# Substitutions in a minibinder against a plasmid maintenance system killer family protein

The target is a plasmid maintenance system killer family protein from endosymbiont GvMRE of Glomus versiforme: MPQLVKRKKFKDPAVEEYMLGKWFKQWSGIQPAEKARWRIKVVVNARDKKDFNVFSGFRFEPIEAVKDYYSIRIGGQWRCFFLWENNQAWEIEISKHDYKKVKRR

The starting design is an 88-residue minibinder: SKSILEEIISRAKSSGIKDFRKFLLEIRAVAPSKEMKFFLSEVIASLKNSPDKEYAISFALRILSSFLEDESSSSSSSSSEEEEEEKQ

This is the structural model for those sequences.
Amino acid sequence: MPQLVKRKKFKDPAVEEYMLGKWFKQWSGIQPAEKARWRIKVVVNARDKKDFNVFSGFRFEPIEAVKDYYSIRIGGQWRCFFLWENNQAWEIEISKHDYKKVKRR
Amino acid sequence: SKSILEEIISRAKSSGIKDFRKFLLEIRAVAPSKEMKFFLSEVIASLKNSPDKEYAISFALRILSSFLEDESSSSSSSSSEEEEEEKQ
């Protein structure tokens, strides 16, 4: 139940805190926050890619620039990005733009 | 309370699917957080046209269990007298 040695569950620990209800200025523009938080909970609990298509509006999409990375919409222009490996999501992250526009580092 | 939610979820798992929408409305009425209420509303809306309702129901129940776990783990250090539902 620990991750594989080279993968974090969340790229930034603040994402987990946000999912659990904590407020962050950087994500105050995600409205309604309740929608975003439960959608991130879906990412955390998914065991199969088809889980992202159970509910409408997720727009589950691969990220062409980064192998095995995917995103879902969590509100407006905001997306939750993650690596999909071993039937679960890793490196979970929030960003508001198409991943092609956001540099990963 | 959390034990009421657990009882309703258990009944939904054991009773099958034929009135699952009614169970979701019951759970939403007693849900302790806005996130859970919002999620349940989205589940109810999604199930109407789901091509695989049984799969959708099973996944929704897993997400509900996650909500219950998260509320337990976010418990503040309340009195040590109570069950994990208050503290965890």
């Amino acid at each position: 139940m620990p991750q594989l040695v080279k993968r974090k569950k969340f790229k930034d620990p603040a994402v987990e805190e946000y999912m659990l209800g904590k407020w962050f200025k950087q994500w105050s523009g995600i409205q309604p926050a309740e929608k975003a938080r439960w959608r991130i909970k879906v990412v955390v609990n998914a065991r199969d890619k088809k889980d992202f298509n159970v509910f409408s509006g997720f727009r589950f999409e691969p990220i062409e620039a980064v192998k095995d990375y995917y995103s879902i919409r969590i509100g407006g222009q905001w997306r939750c990005f993650f690596l999909w490996e071993n039937n679960q999501a890793w490196e979970i992250e929030i960003s508001k733009h198409d991943y092609k526009k956001v540099k990963r580092r | 309370s959390k034990s009421i939610l657990e009882e309703i979820i258990s009944r939904a798992k054991s009773s099958g699917i034929k009135d699952f929408r009614k169970f979701l409305l019951e759970i939403r009425a007693v849900a302790p957080s806005k996130e859970m209420k919002f999620f349940l509303s989205e589940v109810i809306a999604s199930l109407k046209n789901s091509p695989d309702k049984e799969y959708a129901i099973s996944f929704a129940l897993r997400i509900l269990s996650s909500f219950l776990e998260d509320e337990s783990s976010s418990s503040s250090s309340s009195s040590s007298e109570e069950e994990e539902e208050e503290k965890q």

The site is largely helical. Target W38, V42, V54 and F55 form a hydrophobic patch, bordered by E34, K35, R37, K41, N45, R47, K50 and D51. Binder helix 3 lies against target E34, R37, W38 and F55, while helix 4 runs from target K50 and D51 past N45 to K41 and L20.

All structures and binding outcomes here are computed predictions, not measurements. Each round makes one substitution in the parent sequence, the best design so far, and is compared with it.

Round 1. F39A, in helix 3, gives a far poorer predicted binder. Binder F39 rests against target W38 and F55, whereas alanine reaches only W38. The salt bridge from binder E35 to target R37 also disappears. A methyl group is probably too small to span the two aromatic residues.

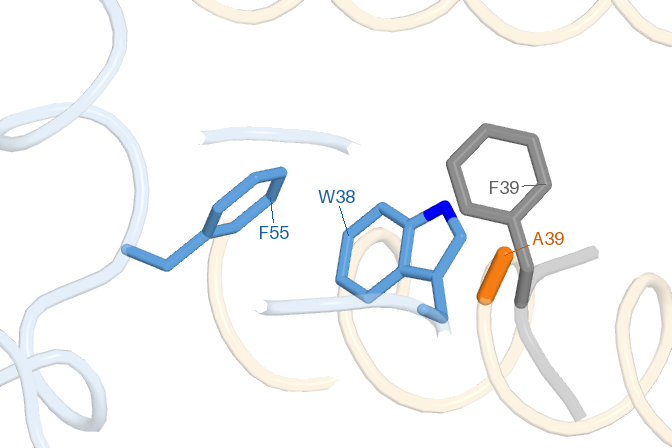
F39A beside target W38 and F55, with the old side chain gray, the new one orange and target residues blue. The close-ups each come from a single predicted structure, whose polar contacts are dashed; the text follows the consensus of the predictions, so the two can differ.

Round 2. With F67E, in helix 4, the modelled interface deteriorates sharply. Phenylalanine contacts target W38 and K41. Glutamate forms a salt bridge with K41 but leaves W38, and binder D70 loses its own bridge to that lysine. The design seems to give up aromatic packing merely to exchange one ion pair for another.

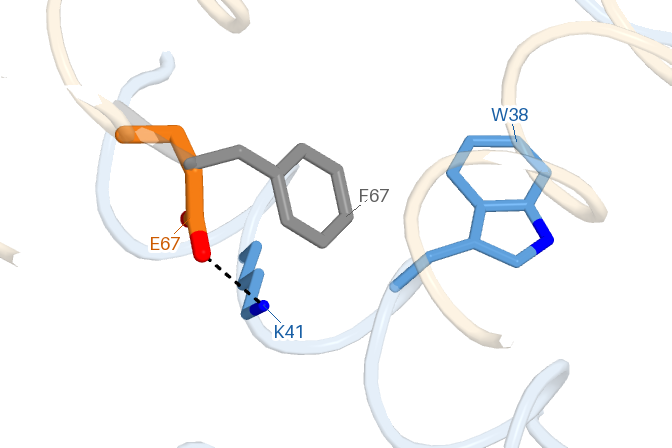
F67E with target W38 and K41.

Round 3. F59Y, in helix 4, scores below the parent sequence. Tyrosine keeps the contacts with target D51, V54 and F55 but loses V42, and binder E35 disengages from target E34 and R37. The added hydroxyl may be hard to accommodate on this mostly nonpolar surface.

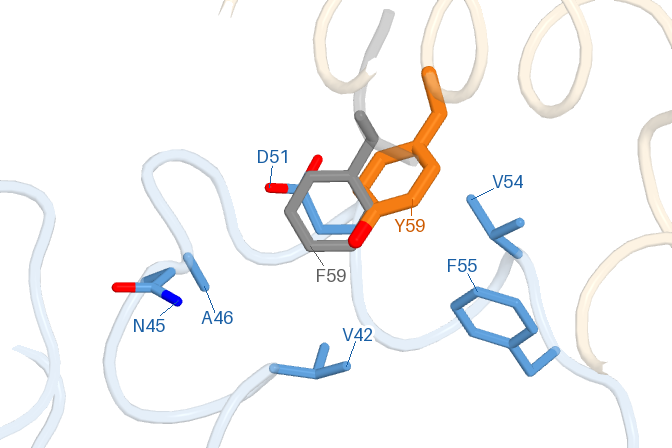
F59Y among target V42, D51, V54 and F55.

Round 4. E35Y, in helix 3, is a poorer predicted binder. Tyrosine still touches target E34 and R37 and adds packing and a backbone hydrogen bond with W38, while binder K34 gains a salt bridge to target E34. These additions apparently fail to repay the loss of the glutamate's salt bridge to target R37.

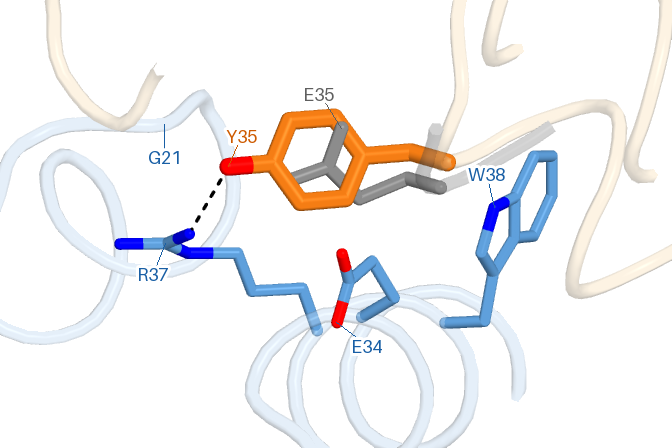
E35Y near target E34, R37 and W38.

Round 5. S66D, in helix 4, scores far below the parent sequence. Serine lies against target K41 and hydrogen-bonds to N45. The variant cannot be placed reliably on the target, so there are no new contacts to explain the result.

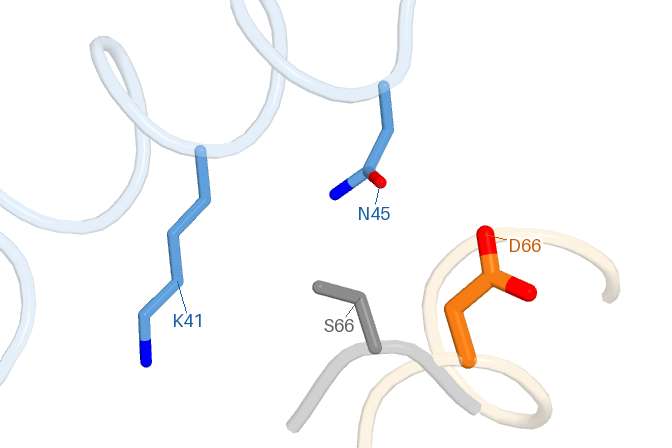
S66D with target K41 and N45.

Round 6. E42M, in helix 3, makes the modelled interface deteriorate greatly. Both side chains touch target W38, but binder E35 now loses its salt bridge to target R37, and binder S66 its packing against target K41. The cost may therefore arise indirectly, elsewhere in the interface.

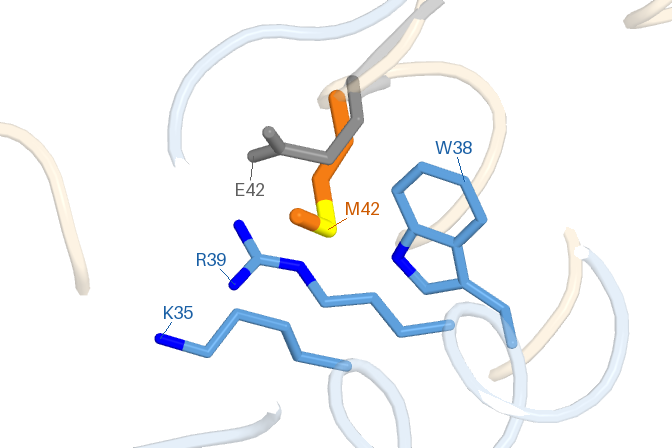
E42M beside target K35, W38 and R39.

Round 7. F59L is a better predicted binder and becomes the parent sequence. Leucine retains target D51, V54 and F55 while giving up V42, and binder F39 loses contact with target F55. Lost contacts alone do not explain the gain, although a smaller, branched hydrophobic side chain may settle here more comfortably than a ring.

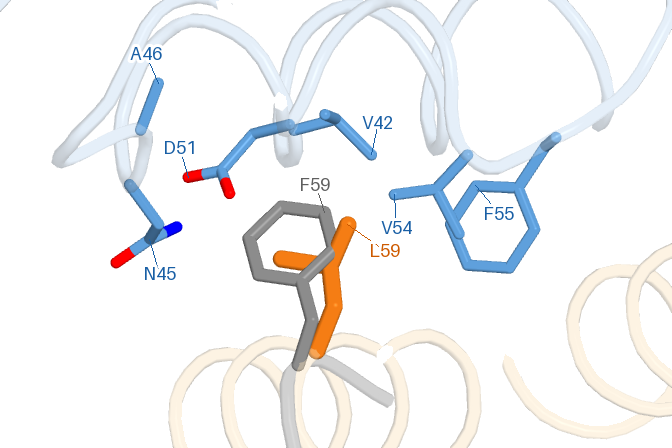
F59L among target V42, D51, V54 and F55.

Round 8. L59V scores below the new parent sequence. Valine keeps target V54 and F55 but no longer reaches D51. Binder F39 regains target F55, and binder S46 hydrogen-bonds to the backbone of target S56, without making up the difference. Valine is probably a little too short.

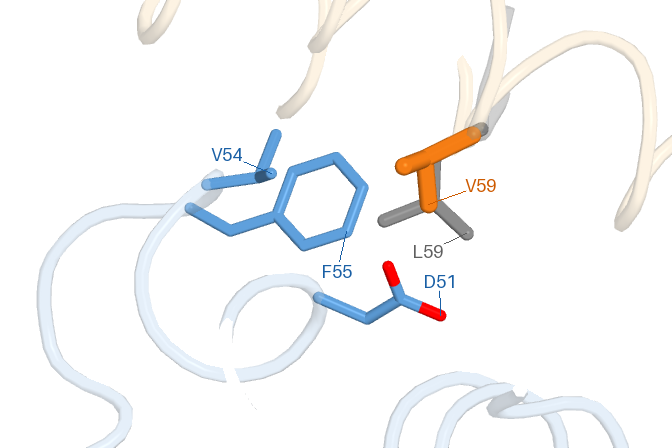
L59V with target D51, V54 and F55.

Round 9. L59M is a much poorer predicted binder. Methionine meets target D51, V54 and F55 just as leucine does, and binder E42 gains contact with F55, so the contacts leave the drop unexplained. The series suggests that leucine's shape matters in addition to its hydrophobicity.

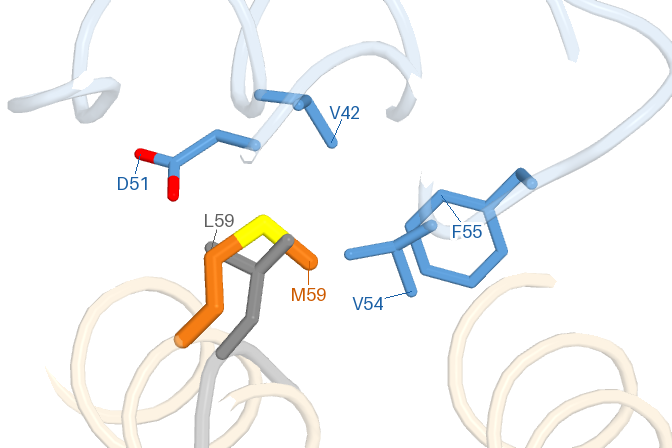
L59M beside target V42, D51, V54 and F55.

Round 10. D70Q, in helix 4, leaves the predicted binding about the same, and aspartate stays. Glutamine preserves packing against target L20, adds a hydrogen bond to its backbone, and replaces the salt bridge to target K41 with a hydrogen bond. The two polar arrangements appear roughly equivalent.

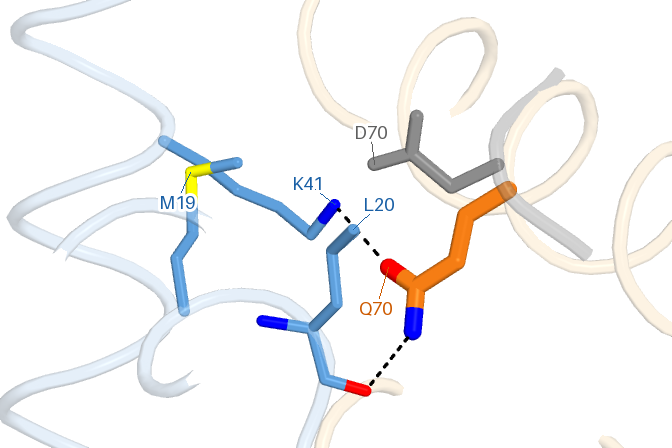
D70Q near target M19, L20 and K41.

Round 11. E42Q scores about level with the parent sequence and is not adopted. Glutamine touches target W38 as glutamate does, and binder F67 picks up a contact with the same ring. The negative charge seems dispensable when size and polarity are preserved.

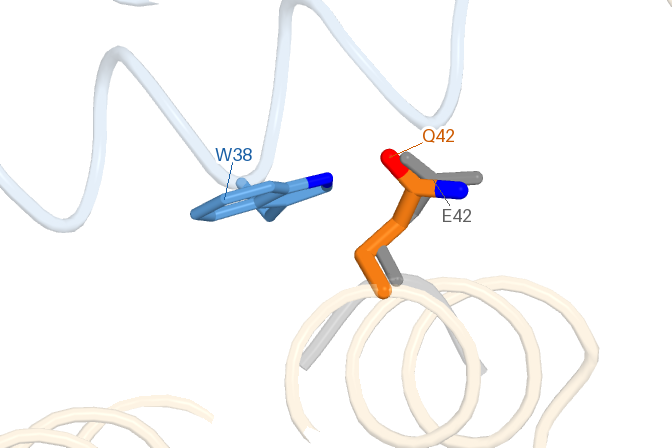
E42Q against target W38.

Round 12. With E42W, the modelled interface deteriorates severely. Tryptophan still contacts target W38, but the binder shifts, breaking the salt bridges from its E35 and D70 to target R37 and K41, respectively. Taken with methionine and glutamine, this suggests that position 42 suits a polar side chain of moderate size.

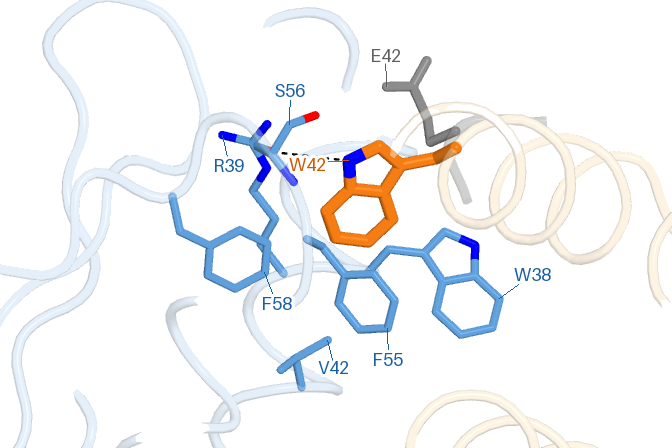
E42W among target W38, R39, V42 and F55.

Round 13. F38D, in helix 3, improves the modelled interface and joins F59L in the parent sequence. Phenylalanine lies against target P32, E34, K35 and W38. Aspartate gives up P32 but forms a salt bridge with K35 and a hydrogen bond with W38, which plausibly outweigh its nearness to the negative target E34. Binder F39 and E42 also gain contact with target F55, and binder R62 with target N45.

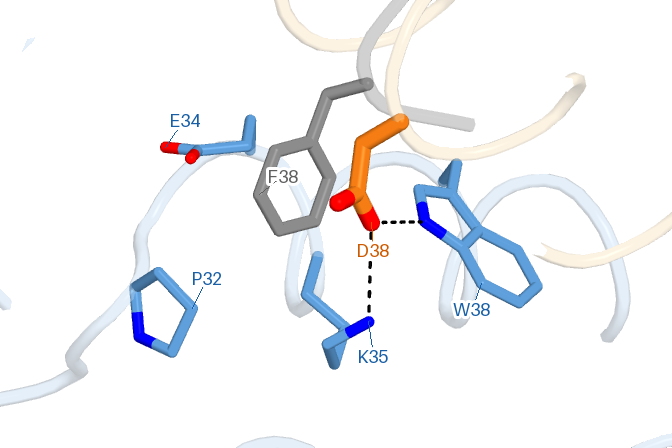
F38D with target P32, E34, K35 and W38.

Round 14. S66D, now on the F38D/F59L background, scores about the same as the parent sequence, which keeps serine. Serine here hydrogen-bonds to target K41 and N45. Aspartate keeps the N45 bond and forms a salt bridge with K41, while binder R62 loses its packing against N45. The contrast with round 5 shows that a substitution's predicted effect can depend on the surrounding sequence.

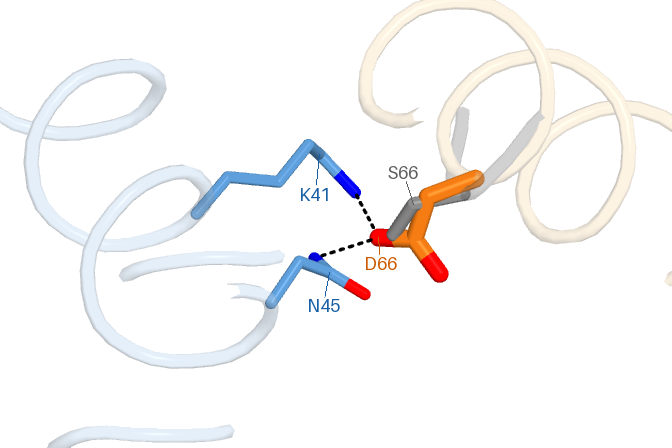
S66D beside target K41 and N45.

Round 15. F67D is a far poorer predicted binder. Like glutamate in round 2, aspartate pairs with target K41 and loses W38. The binder also moves, separating its E35 from target E34 and R37. Both results suggest that a salt bridge cannot replace the ring's packing here.

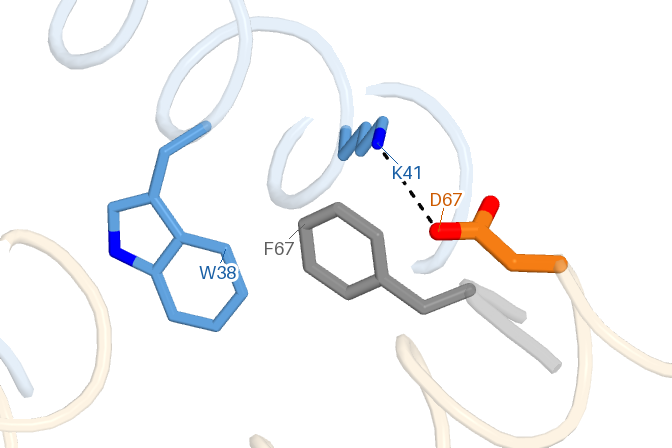
F67D with target W38 and K41.

Round 16. F39Y scores on a par with the parent sequence and is not carried forward. Tyrosine spans target W38 and F55 as phenylalanine does, although binder R62 no longer rests against target N45. There seems to be room for the hydroxyl, but no benefit from it.

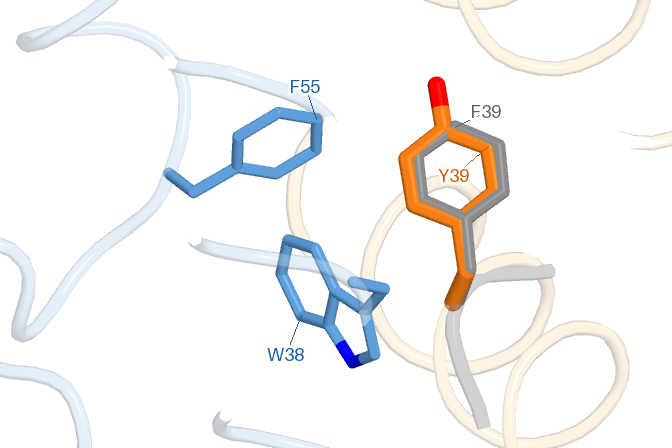
F39Y beside target W38 and F55.

Round 17. F39I scores far below the parent sequence. No dependable model of the complex emerges, so the fate of the contacts with target W38 and F55 is unknown. Alongside alanine and tyrosine, the result suggests that this position needs an aromatic ring.

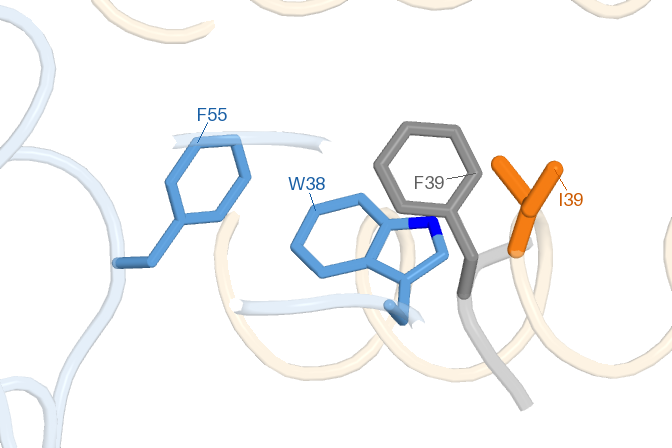
F39I near target W38 and F55.

Round 18. I63F, in helix 4, causes a large deterioration in the modelled interface. Isoleucine contacts target K41, V42 and N45, and phenylalanine keeps only the last two. Binder E35 switches its salt bridge from target R37 to K41, binder D38 loses its bridge to target K35, and binder E42 gains one to target R39. The bulkier ring probably disturbs how both helices sit.

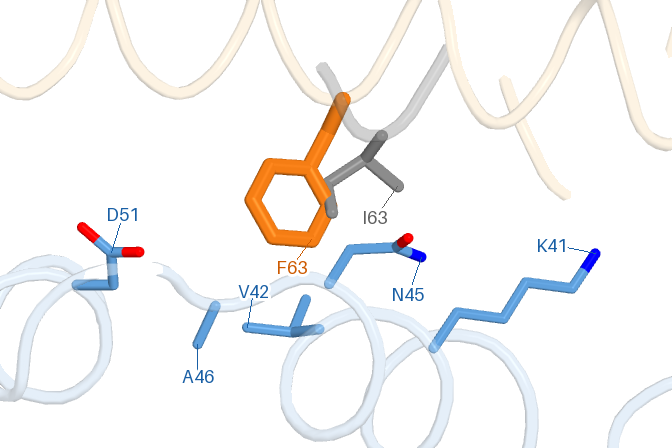
I63F among target K41, V42 and N45.

Round 19. R62G, in helix 4, is a much poorer predicted binder. Arginine forms a salt bridge with target D51, hydrogen-bonds to the backbone of N45, and lies against N45 and the like-charged R47. The glycine variant has no reliable placement to inspect. Removing the side chain presumably forfeits those interactions, and glycine may also loosen the helix.

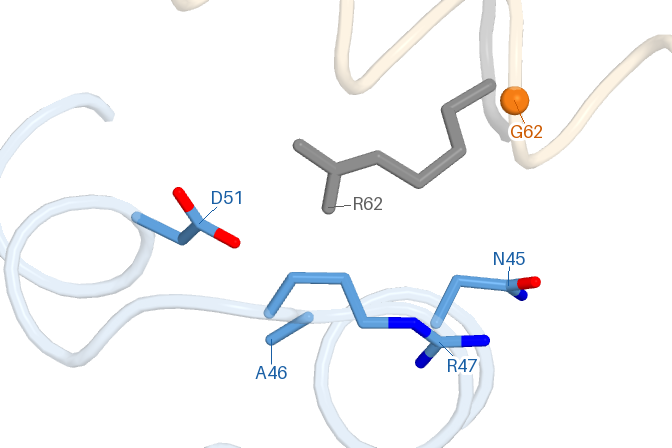
R62G with target N45, R47 and D51.

The best design is F38D/F59L, a far better predicted binder than the start, with a confidently modelled interface: SKSILEEIISRAKSSGIKDFRKFLLEIRAVAPSKEMKDFLSEVIASLKNSPDKEYAISLALRILSSFLEDESSSSSSSSSEEEEEEKQ

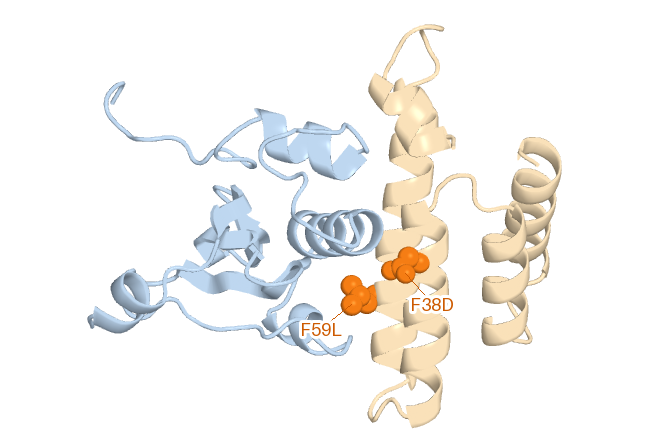
The whole final complex, with the target pale blue, the binder pale orange and the F38D/F59L side chains as orange spheres.

The predictions favor a binder that covers the target's hydrophobic patch with closely fitted side chains. These are phenylalanine or tyrosine at binder position 39 across target W38 and F55, leucine at 59 against target V54 and F55, isoleucine at 63 against target V42, and phenylalanine at 67 against target W38 and K41.

Around that patch they favor complementary charges, pairing binder E35 with target R37, binder D38 with target K35, and binder R62 with target D51. Binder positions 42 and 70 accept either the original acid or glutamine. Serine is the safer choice at 66, where aspartate is tolerated only in the later background.

The changes to avoid in the binder, by these predictions, are removing the ring at 39, placing an acid at 67, enlarging 63 to phenylalanine, putting methionine or tryptophan at 42, and giving up the salt bridges at 35 or 62. At 59, the aromatic residues, valine and methionine all score below leucine.